Client: How does an antibody grip a hydrophobic patch bordered by lysines and arginines? That is the problem at my site on the DUSP domain of ubiquitin carboxyl-terminal hydrolase 20 from Pongo abelii.

The target is: ALAKRRRIEIDTFIKLNKAFQAEESPGIIYCISMQWFREWEAFVKGKDNEPPGPIDNSRIAQVKGSGHVQLKQGADYGQISEETWTYLNSLYGGGPEIAIRQSV

My starting Fv is: VH: QVQLQQSGPRLVRPSQTLSLTCAISGDSVSSSNAEWSWIRQSPSRGLEWLGRTYYFNKWDDDYAVSVKSRITVNPDTSRNQFTLQLNSVTPEDTALYYCAREPDSWFLLLGEFEYWGQGTLVTVSS VL: QSALTQPASVSGSPGQSITISCTGTSSDVEDYLYVSWYQQHPDKAPKVLLYEDSERASGVSSRFSGSKSGNTASLTISGLQAEDQADYHCSSYAIGGTIVFGGGTKLTVL

This is the structural model for those sequences.
């Protein structure tokens, strides 16, 4: 049961991420906490048997409102598609949802 | 461009420690988007993944079961390199040793080694 | 013995298609996540051809294709050319984070 859950989640993420990468200029991008994402990654890779809790973007949301602290992509947050956000959020819940409109 | 340059002795005596170094250019050993591995190759066993080190909020490592009791892979951020130490070697550890970079794992790429060092043939012999 | 079994050798003539298999020793899907394939010419480091079972690495000819069914992955080379003569290795990311390689396959182009 655990192995099947991991396989489904990793297969779905990879499929959605490939679709996102093929999209050369997406109009909107979602943010995901790297700390949460690394917990999810450890779970689906079998390095941790405990799944992550709800997505926790609270630090990202708080810092973006501050004006004094800069967030770094890759270290603090990752950028994912709407489809990927919707998928992970449907499984784990949490938030807040953080969307960034991309210029064309 | 990421480049990996290996160095270290080519002859090691049985029971001693094999030590190899992999210097990195074009990337940082502490990059949270990369994992740094050692792989060896011999005629009798083919390619064998030995272990990796990586940084995700802290330094961590994974090792192949066959060598787990004898191996250490260490980062050196000040010199932007990582090392292999394999203790208590025997002639069966004679192999061509490679360092390699696993791909940017942010997109969950699994087991793809895109960059390899030039290889170091290590002979374990009296 | 490797946990991933490949034939020791295969051969083919220019223009033919050949397939190299890579079979896990466990029938449980949870043991292996995704398979990669490497080409290795003499005295050179391996070069990744395919990852995620069937995705071609950048710059790799569409003559190389991959598939996976159950516990067996396959590399197919169509339109065989002399420069395809090399060793071919499969690898898998095992659950728990370790990497396992197959024993390798020597391809001879006759």
């Amino acid at each position: 049961a655990l192995a099947k859950r991991r396989r489904i989640e990793i297969d779905t993420f990879i499929k959605l991420n490939k679709a996102f990468q093929a999209e050369e200029s997406p109009g909107i991008i979602y943010c995901i906490s790297m700390q949460w994402f690394r917990e999810w990654e450890a779970f689906v890779k079998g390095k941790d048997n405990e799944p992550p809790g709800p997505i926790d973007n609270s630090r990202i949301a708080q810092v973006k409102g501050s004006g004094h602290v800069q967030l770094k992509q890759g270290a603090d947050y990752g950028q994912i598609s709407e489809e990927t956000w919707t998928y992970l959020n449907s499984l784990y819940g949490g938030g807040p949802e953080i969307a960034i409109r991309q210029s064309v | 461009q990421v480049q990996l340059q290996q160095s270290g002795p080519r002859l090691v005596r049985p029971s001693q420690t094999l030590s190899l170094t992999c210097a990195i250019s074009g990337d940082s050993v502490s990059s949270s988007n990369a994992e740094w591995s050692w792989i060896r190759q011999s005629p009798s066993r083919g390619l064998e993944w030995l272990g990796r080190t990586y940084y995700f909020n802290k330094w961590d490592d994974d090792y192949a079961v066959s060598v787990k009791s004898r191996i250490t892979v260490n980062p050196d951020t000040s010199r932007n390199q990582f090392t292999l130490q394999l203790n208590s070697v025997t002639p069966e550890d004679t192999a061509l040793y490679y360092c390699a970079r696993e791909p940017d794992s942010w997109f969950l790429l699994l087991g793809e080694f895109e960059y390899w060092g030039q290889g170091t043939l290590v002979t374990v012999s009296s | 013995q490797s946990a991933l079994t490949q034939p020791a050798s295969v051969s083919g003539s220019p223009g033919q298609s050949i397939t190299i298999s890579c079979t896990g020793t466990s029938s449980d899907v949870e043991d292996y996540l995704y398979v990669s394939w490497y080409q290795q010419h003499p005295d050179k480091a391996p070069k990744v051809l395919l990852y995620e079972d069937s995705e071609r690495a950048s710059g790799v000819s569409s003559r190389f294709s991959g598939s996976k069914s159950g516990n067996t992955a396959s590399l197919t080379i169509s339109g065989l050319q002399a420069e395809d003569q090399a060793d071919y290795h499969c690898s898998s990311y095992a659950i728990g984070g370790t990497i396992v390689f197959g024993g390798g396959t020597k391809l001879t182009v006759l």

Consultant: It must cover the nonpolar surface while giving the charges partners. Initially, heavy-chain L108 rests against target I10, F13 and W40, and heavy-chain W106 against target I80. Light-chain E52 and E55 pair with target K18, and heavy-chain D62 with target K47. Numbering runs sequentially along each chain, without an antibody scheme. All structures and binding effects here are computed estimates, untested by experiment.

Client: What does the opening round, heavy-chain S105N+W106Q with light-chain Y93W, do?

Consultant: Predicted affinity rises, and this becomes the parent sequence. Heavy-chain 106 leaves target I80 and only grazes target R38, while heavy-chain 105 still has no steady contact. Light-chain 93 stays against target K45. Elsewhere, heavy-chain E35 gains a salt bridge to target K47, so the benefit may be indirect, but no single swap can take credit.

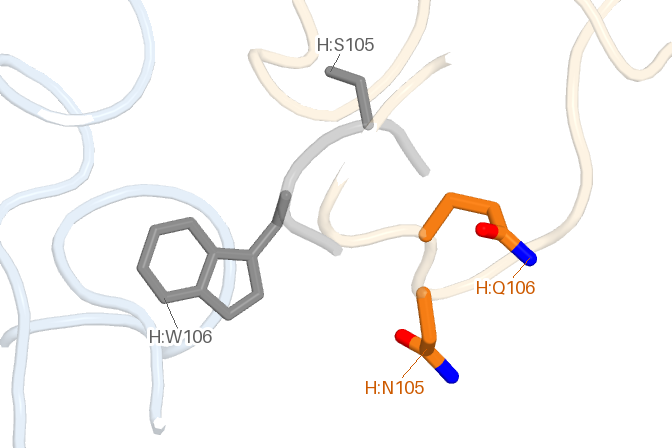
Heavy-chain S105N+W106Q with the old binder laid onto the new pose, old side chains gray and new ones orange; target residues, blue in other close-ups, are too distant to draw. Throughout, dashed lines are the polar contacts of just the one model drawn; the text follows the consensus of the predictions, so the two can differ.

Client: And heavy-chain Q106I+L108I+L109S?

Consultant: The modelled interface deteriorates sharply, so the parent sequence stays. Heavy-chain I106 reaches target N17 and Q21, and heavy-chain I108 still covers target I10, F13 and I14. However, heavy-chain 109 loses its packing against target R38 and its backbone hydrogen bonds to target E41 and K45. The pose also shifts, making blame hard to assign.

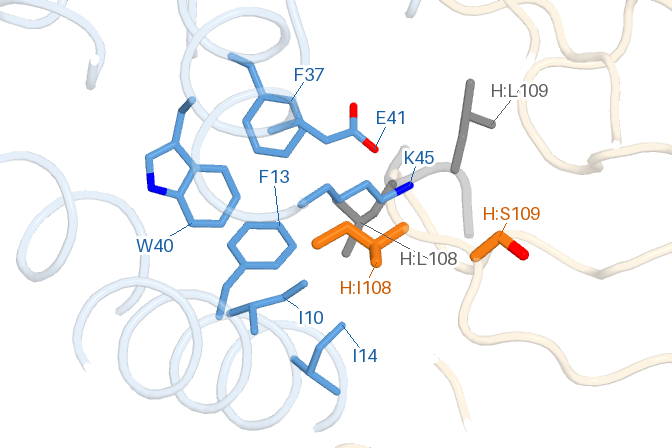
Heavy-chain L108I+L109S with target I10, F13, I14, F37, W40, E41 and K45.

Client: What about heavy-chain L109S with light-chain W93Y+I95S?

Consultant: Predicted affinity probably falls, and the swaps are dropped. Heavy-chain S109 keeps the backbone bond to target K45 but loses target R38 and E41. Light-chain Y93 still meets target K45, while light-chain 95 stops brushing target V44. The smaller side chains may leave this edge less well covered.

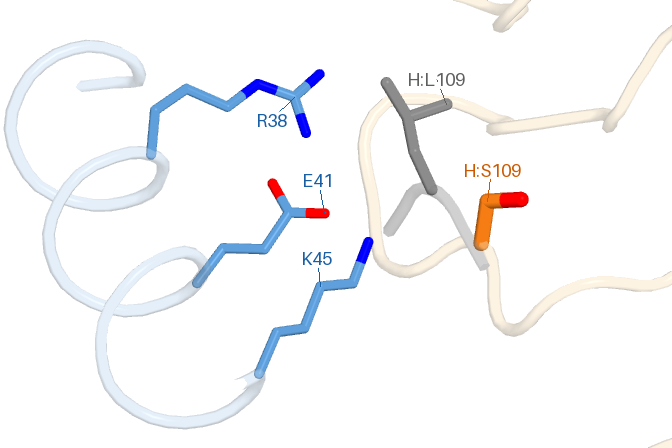
Heavy-chain L109S with target R38, E41 and K45.

Client: How does light-chain G96H fare alone?

Consultant: It is predicted to be neutral and is not kept. Both residues form a backbone-to-backbone hydrogen bond with target K45. That bond needs no particular side chain, which may explain the tolerance.

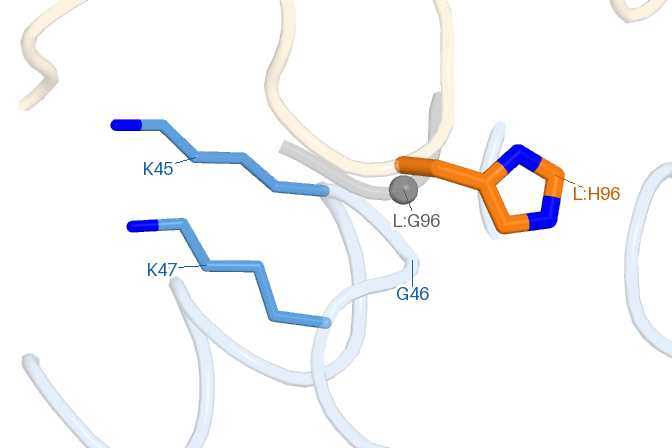
Light-chain G96H with target K45, G46 and K47.

Client: Suppose the swaps are heavy-chain F107I+L109S with light-chain A57P.

Consultant: That is predicted to weaken binding, so the parent sequence stands. Heavy-chain F107 spans target F13, M34, F37, G78 and I80, whereas isoleucine misses the last two, suggesting that it underfills the patch. Heavy-chain S109 keeps its backbone bonds but loses packing against target R38, which could also contribute. Light-chain 57 has no steady contact either way.

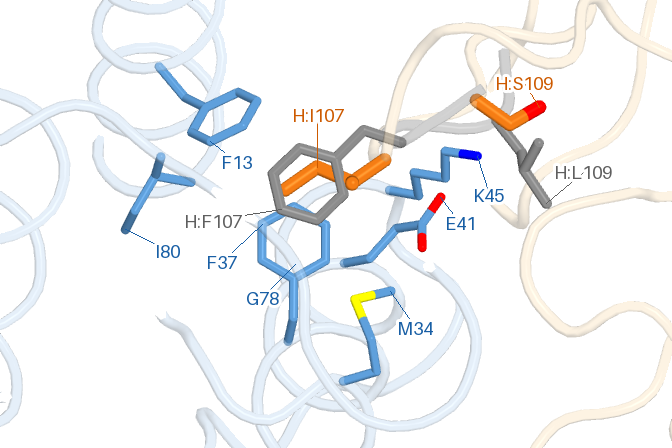
Heavy-chain F107I+L109S with target F13, M34, F37, E41, K45, G78 and I80.

Client: What happens with heavy-chain Q106P and light-chain W93Y+I95V?

Consultant: This round is expected to enhance affinity and supplies the new parent sequence. Where glutamine only grazes target R38, heavy-chain P106 makes a backbone hydrogen bond to it. Proline restricts the backbone and may hold a carbonyl toward the arginine, though its effect is not isolated. Light-chain 93 remains against target K45, and light-chain 95 remains peripheral. Light-chain E30, L33 and Y34 recover their starting contacts with target A3, R7 and I10, respectively, although heavy-chain E35 loses its salt bridge.

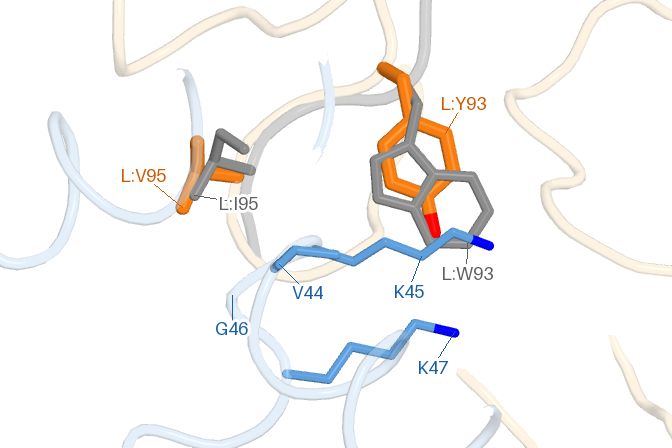
Light-chain W93Y+I95V with target V44, K45, G46 and K47.

Client: And heavy-chain N57G+E114A with light-chain A94V?

Consultant: Predicted affinity is essentially unchanged, and nothing carries forward. Heavy-chain 57 and light-chain 94 give up faint contacts with target Q35 and K45, respectively, and heavy-chain 114 has no steady partner before or after. Heavy-chain P106 also loses its bond to target R38, perhaps offset by a new one from heavy-chain N33.

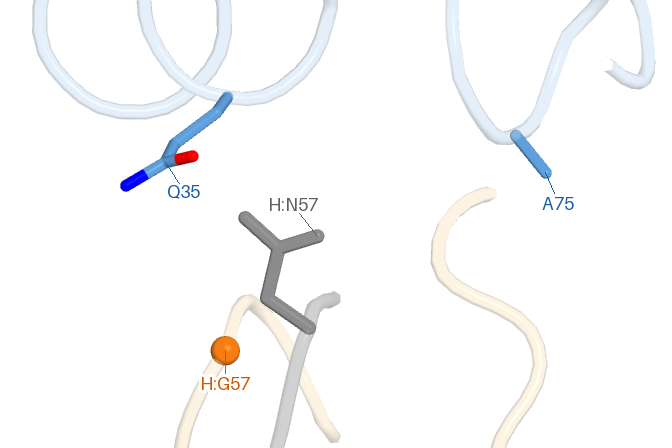
Heavy-chain N57G with target Q35 and A75.

Client: What of heavy-chain L109S with light-chain A94V+V95I?

Consultant: The combination is predicted to be neutral, leaving the parent sequence in place. Heavy-chain S109 preserves the backbone bond to target K45, which is all that leucine provides in this parent sequence. Light-chain 94 slips away from target K45, while light-chain I95 settles against target K45 and G46. Serine thus seems tolerable at heavy-chain 109, at least in this company.

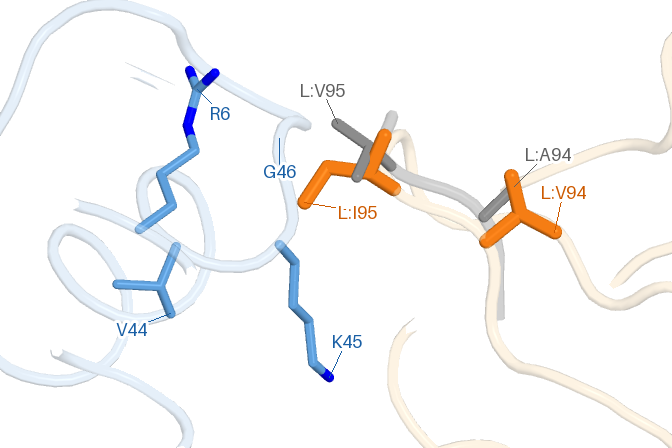
Light-chain A94V+V95I with target R6, V44, K45 and G46.

Client: How about heavy-chain Y54W+F56A with light-chain E30W?

Consultant: Predicted affinity falls steeply, and the swaps are discarded. In the parent sequence, heavy-chain Y54 skims target K47, heavy-chain F56 lies against target R38, and light-chain E30 meets target A3 and K4. The variant cannot be placed reliably, so its contacts are unknown. Removing the ring beside the arginine or adding bulky tryptophans could be responsible.

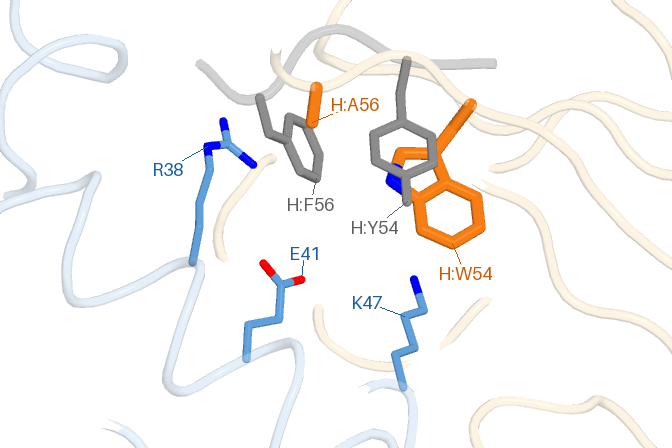
Heavy-chain Y54W+F56A with target R38, E41 and K47.

Client: What does heavy-chain L108E do by itself?

Consultant: It is predicted to be strongly deleterious and is rejected. Leucine nestles among target I10, F13, I14 and E41, but glutamate makes no steady contact. A carboxylate is costly to strip of water, and this largely nonpolar spot, with an acid already beside it, probably offers little compensation.

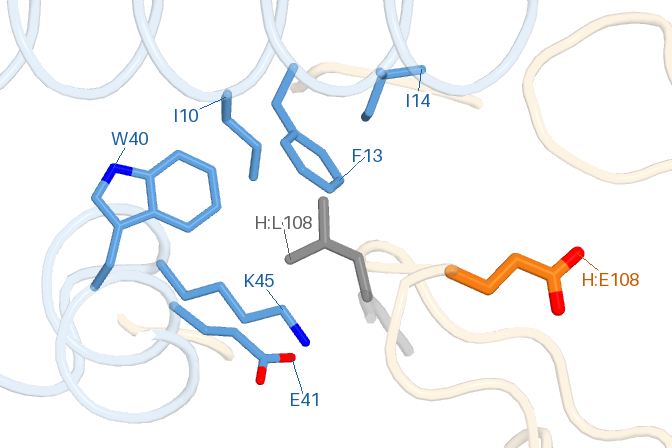
Heavy-chain L108E with target I10, F13, I14, W40, E41 and K45.

Client: And heavy-chain F56Y by itself?

Consultant: The modelled interface improves, and tyrosine enters the parent sequence. Either ring lies against target R38, a pairing that suits arginine's flat, charged end. Heavy-chain L108 gains a backbone hydrogen bond to target E41. The added hydroxyl has no evident target partner, so the contacts at the swapped position do not explain the gain.

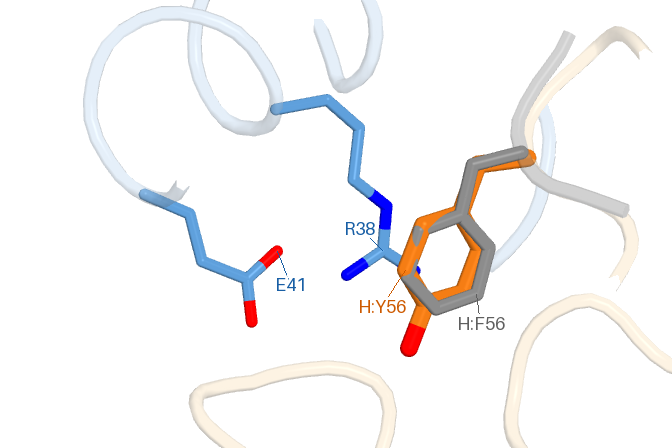
Heavy-chain F56Y with target R38 and E41.

Client: What follows from heavy-chain S32Y+F107T with light-chain E52S?

Consultant: They are expected to reduce affinity greatly, so none is kept. Beforehand, heavy-chain S32 bonds through its backbone to target R38, heavy-chain F107 covers the patch around target M34, and light-chain E52 touches target I14 and pairs with target K18. Afterward, no dependable pose emerges. Lost hydrophobic coverage, a missing charge partner and crowding by tyrosine are all plausible causes.

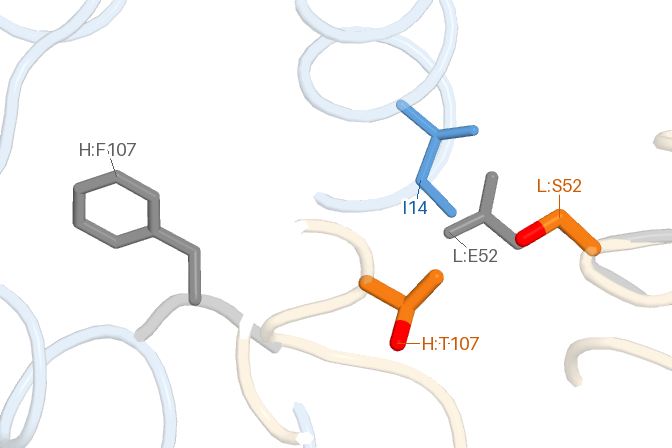
Heavy-chain F107T and light-chain E52S with target I14, the old binder laid onto the new pose.

Client: And heavy-chain S32E+F107Y with light-chain L33M?

Consultant: These are predicted to weaken binding severely, and the parent sequence is retained. The pose is too uncertain to tell what survives, including the backbone bond from light-chain L33 to target R7. Tyrosine at heavy-chain 107 might push a hydroxyl into nonpolar surroundings, or glutamate at heavy-chain 32 might not fit beside target A75. The effects cannot be separated.

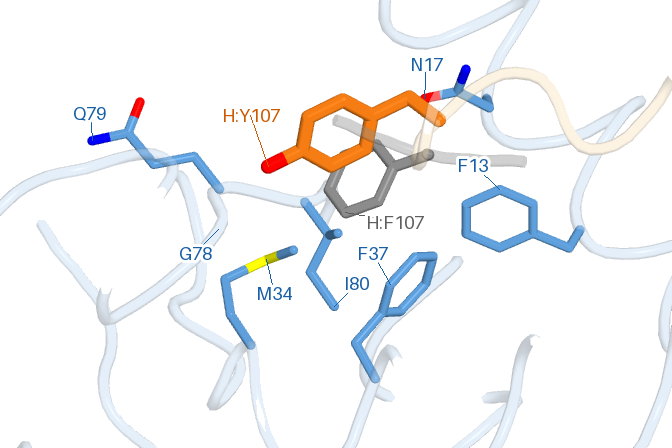
Heavy-chain F107Y with target F13, N17, M34, F37, G78, Q79 and I80.

Client: What about heavy-chain Y56K+P106Q with light-chain Y93W?

Consultant: The modelled interface deteriorates badly, so these are dropped. Heavy-chain K56 stays against target R38 and pairs with target E41, but sits near the like charge of target K45. Heavy-chain 106 trades its backbone bond to target R38 for a bond to target Q21, light-chain W93 adds contact with target I10, and heavy-chain F107 loses target F13. Repulsion and a rearranged loop may outweigh the new salt bridge.

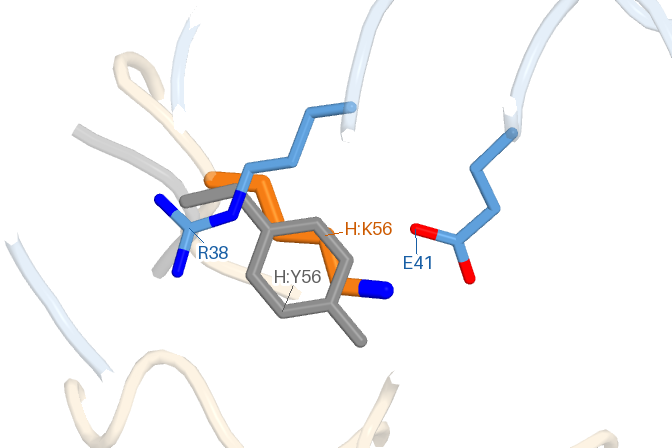
Heavy-chain Y56K with target R38 and E41.

Client: Which design comes out best overall?

Consultant: The one carrying heavy-chain F56Y+S105N+W106P and light-chain I95V, with light-chain 93 back at tyrosine. Its predicted affinity is far above the start's, and its interface is modelled confidently.

Its sequence is: VH: QVQLQQSGPRLVRPSQTLSLTCAISGDSVSSSNAEWSWIRQSPSRGLEWLGRTYYYNKWDDDYAVSVKSRITVNPDTSRNQFTLQLNSVTPEDTALYYCAREPDNPFLLLGEFEYWGQGTLVTVSS VL: QSALTQPASVSGSPGQSITISCTGTSSDVEDYLYVSWYQQHPDKAPKVLLYEDSERASGVSSRFSGSKSGNTASLTISGLQAEDQADYHCSSYAVGGTIVFGGGTKLTVL

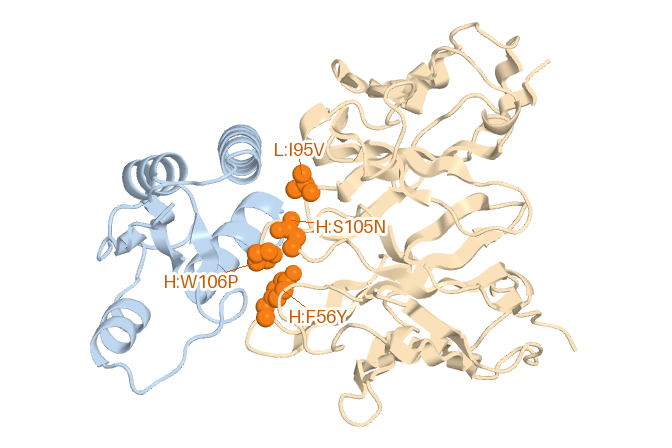
The whole final complex, target pale blue and binder pale orange, with side chains that differ from the start as orange spheres.

Client: So what does this target want from a binder?

Consultant: The predictions favor a hydrophobic center, with heavy-chain F107 against target F13, M34, F37 and I80, and heavy-chain L108 against target I10, F13, I14 and W40. Beside target R38, they favor an aromatic at heavy-chain 56, tyrosine over phenylalanine. Proline at heavy-chain 106 and a small serine at heavy-chain 32 also appear to suit that arginine, though the evidence comes from combined swaps.

Around the rim, the favored design offers acids to the target's bases: light-chain E52 and E55 to K18, light-chain D53 to R7, and heavy-chain D62 to K47. Heavy-chain 109 and light-chain 96 hold target K45 through their backbones and seem less particular about side chains.

The clearest thing to avoid is an acid at heavy-chain 108. More tentatively, the predictions disfavor replacing heavy-chain F107, enlarging heavy-chain S32, or exchanging the ring at heavy-chain 56 for alanine or lysine.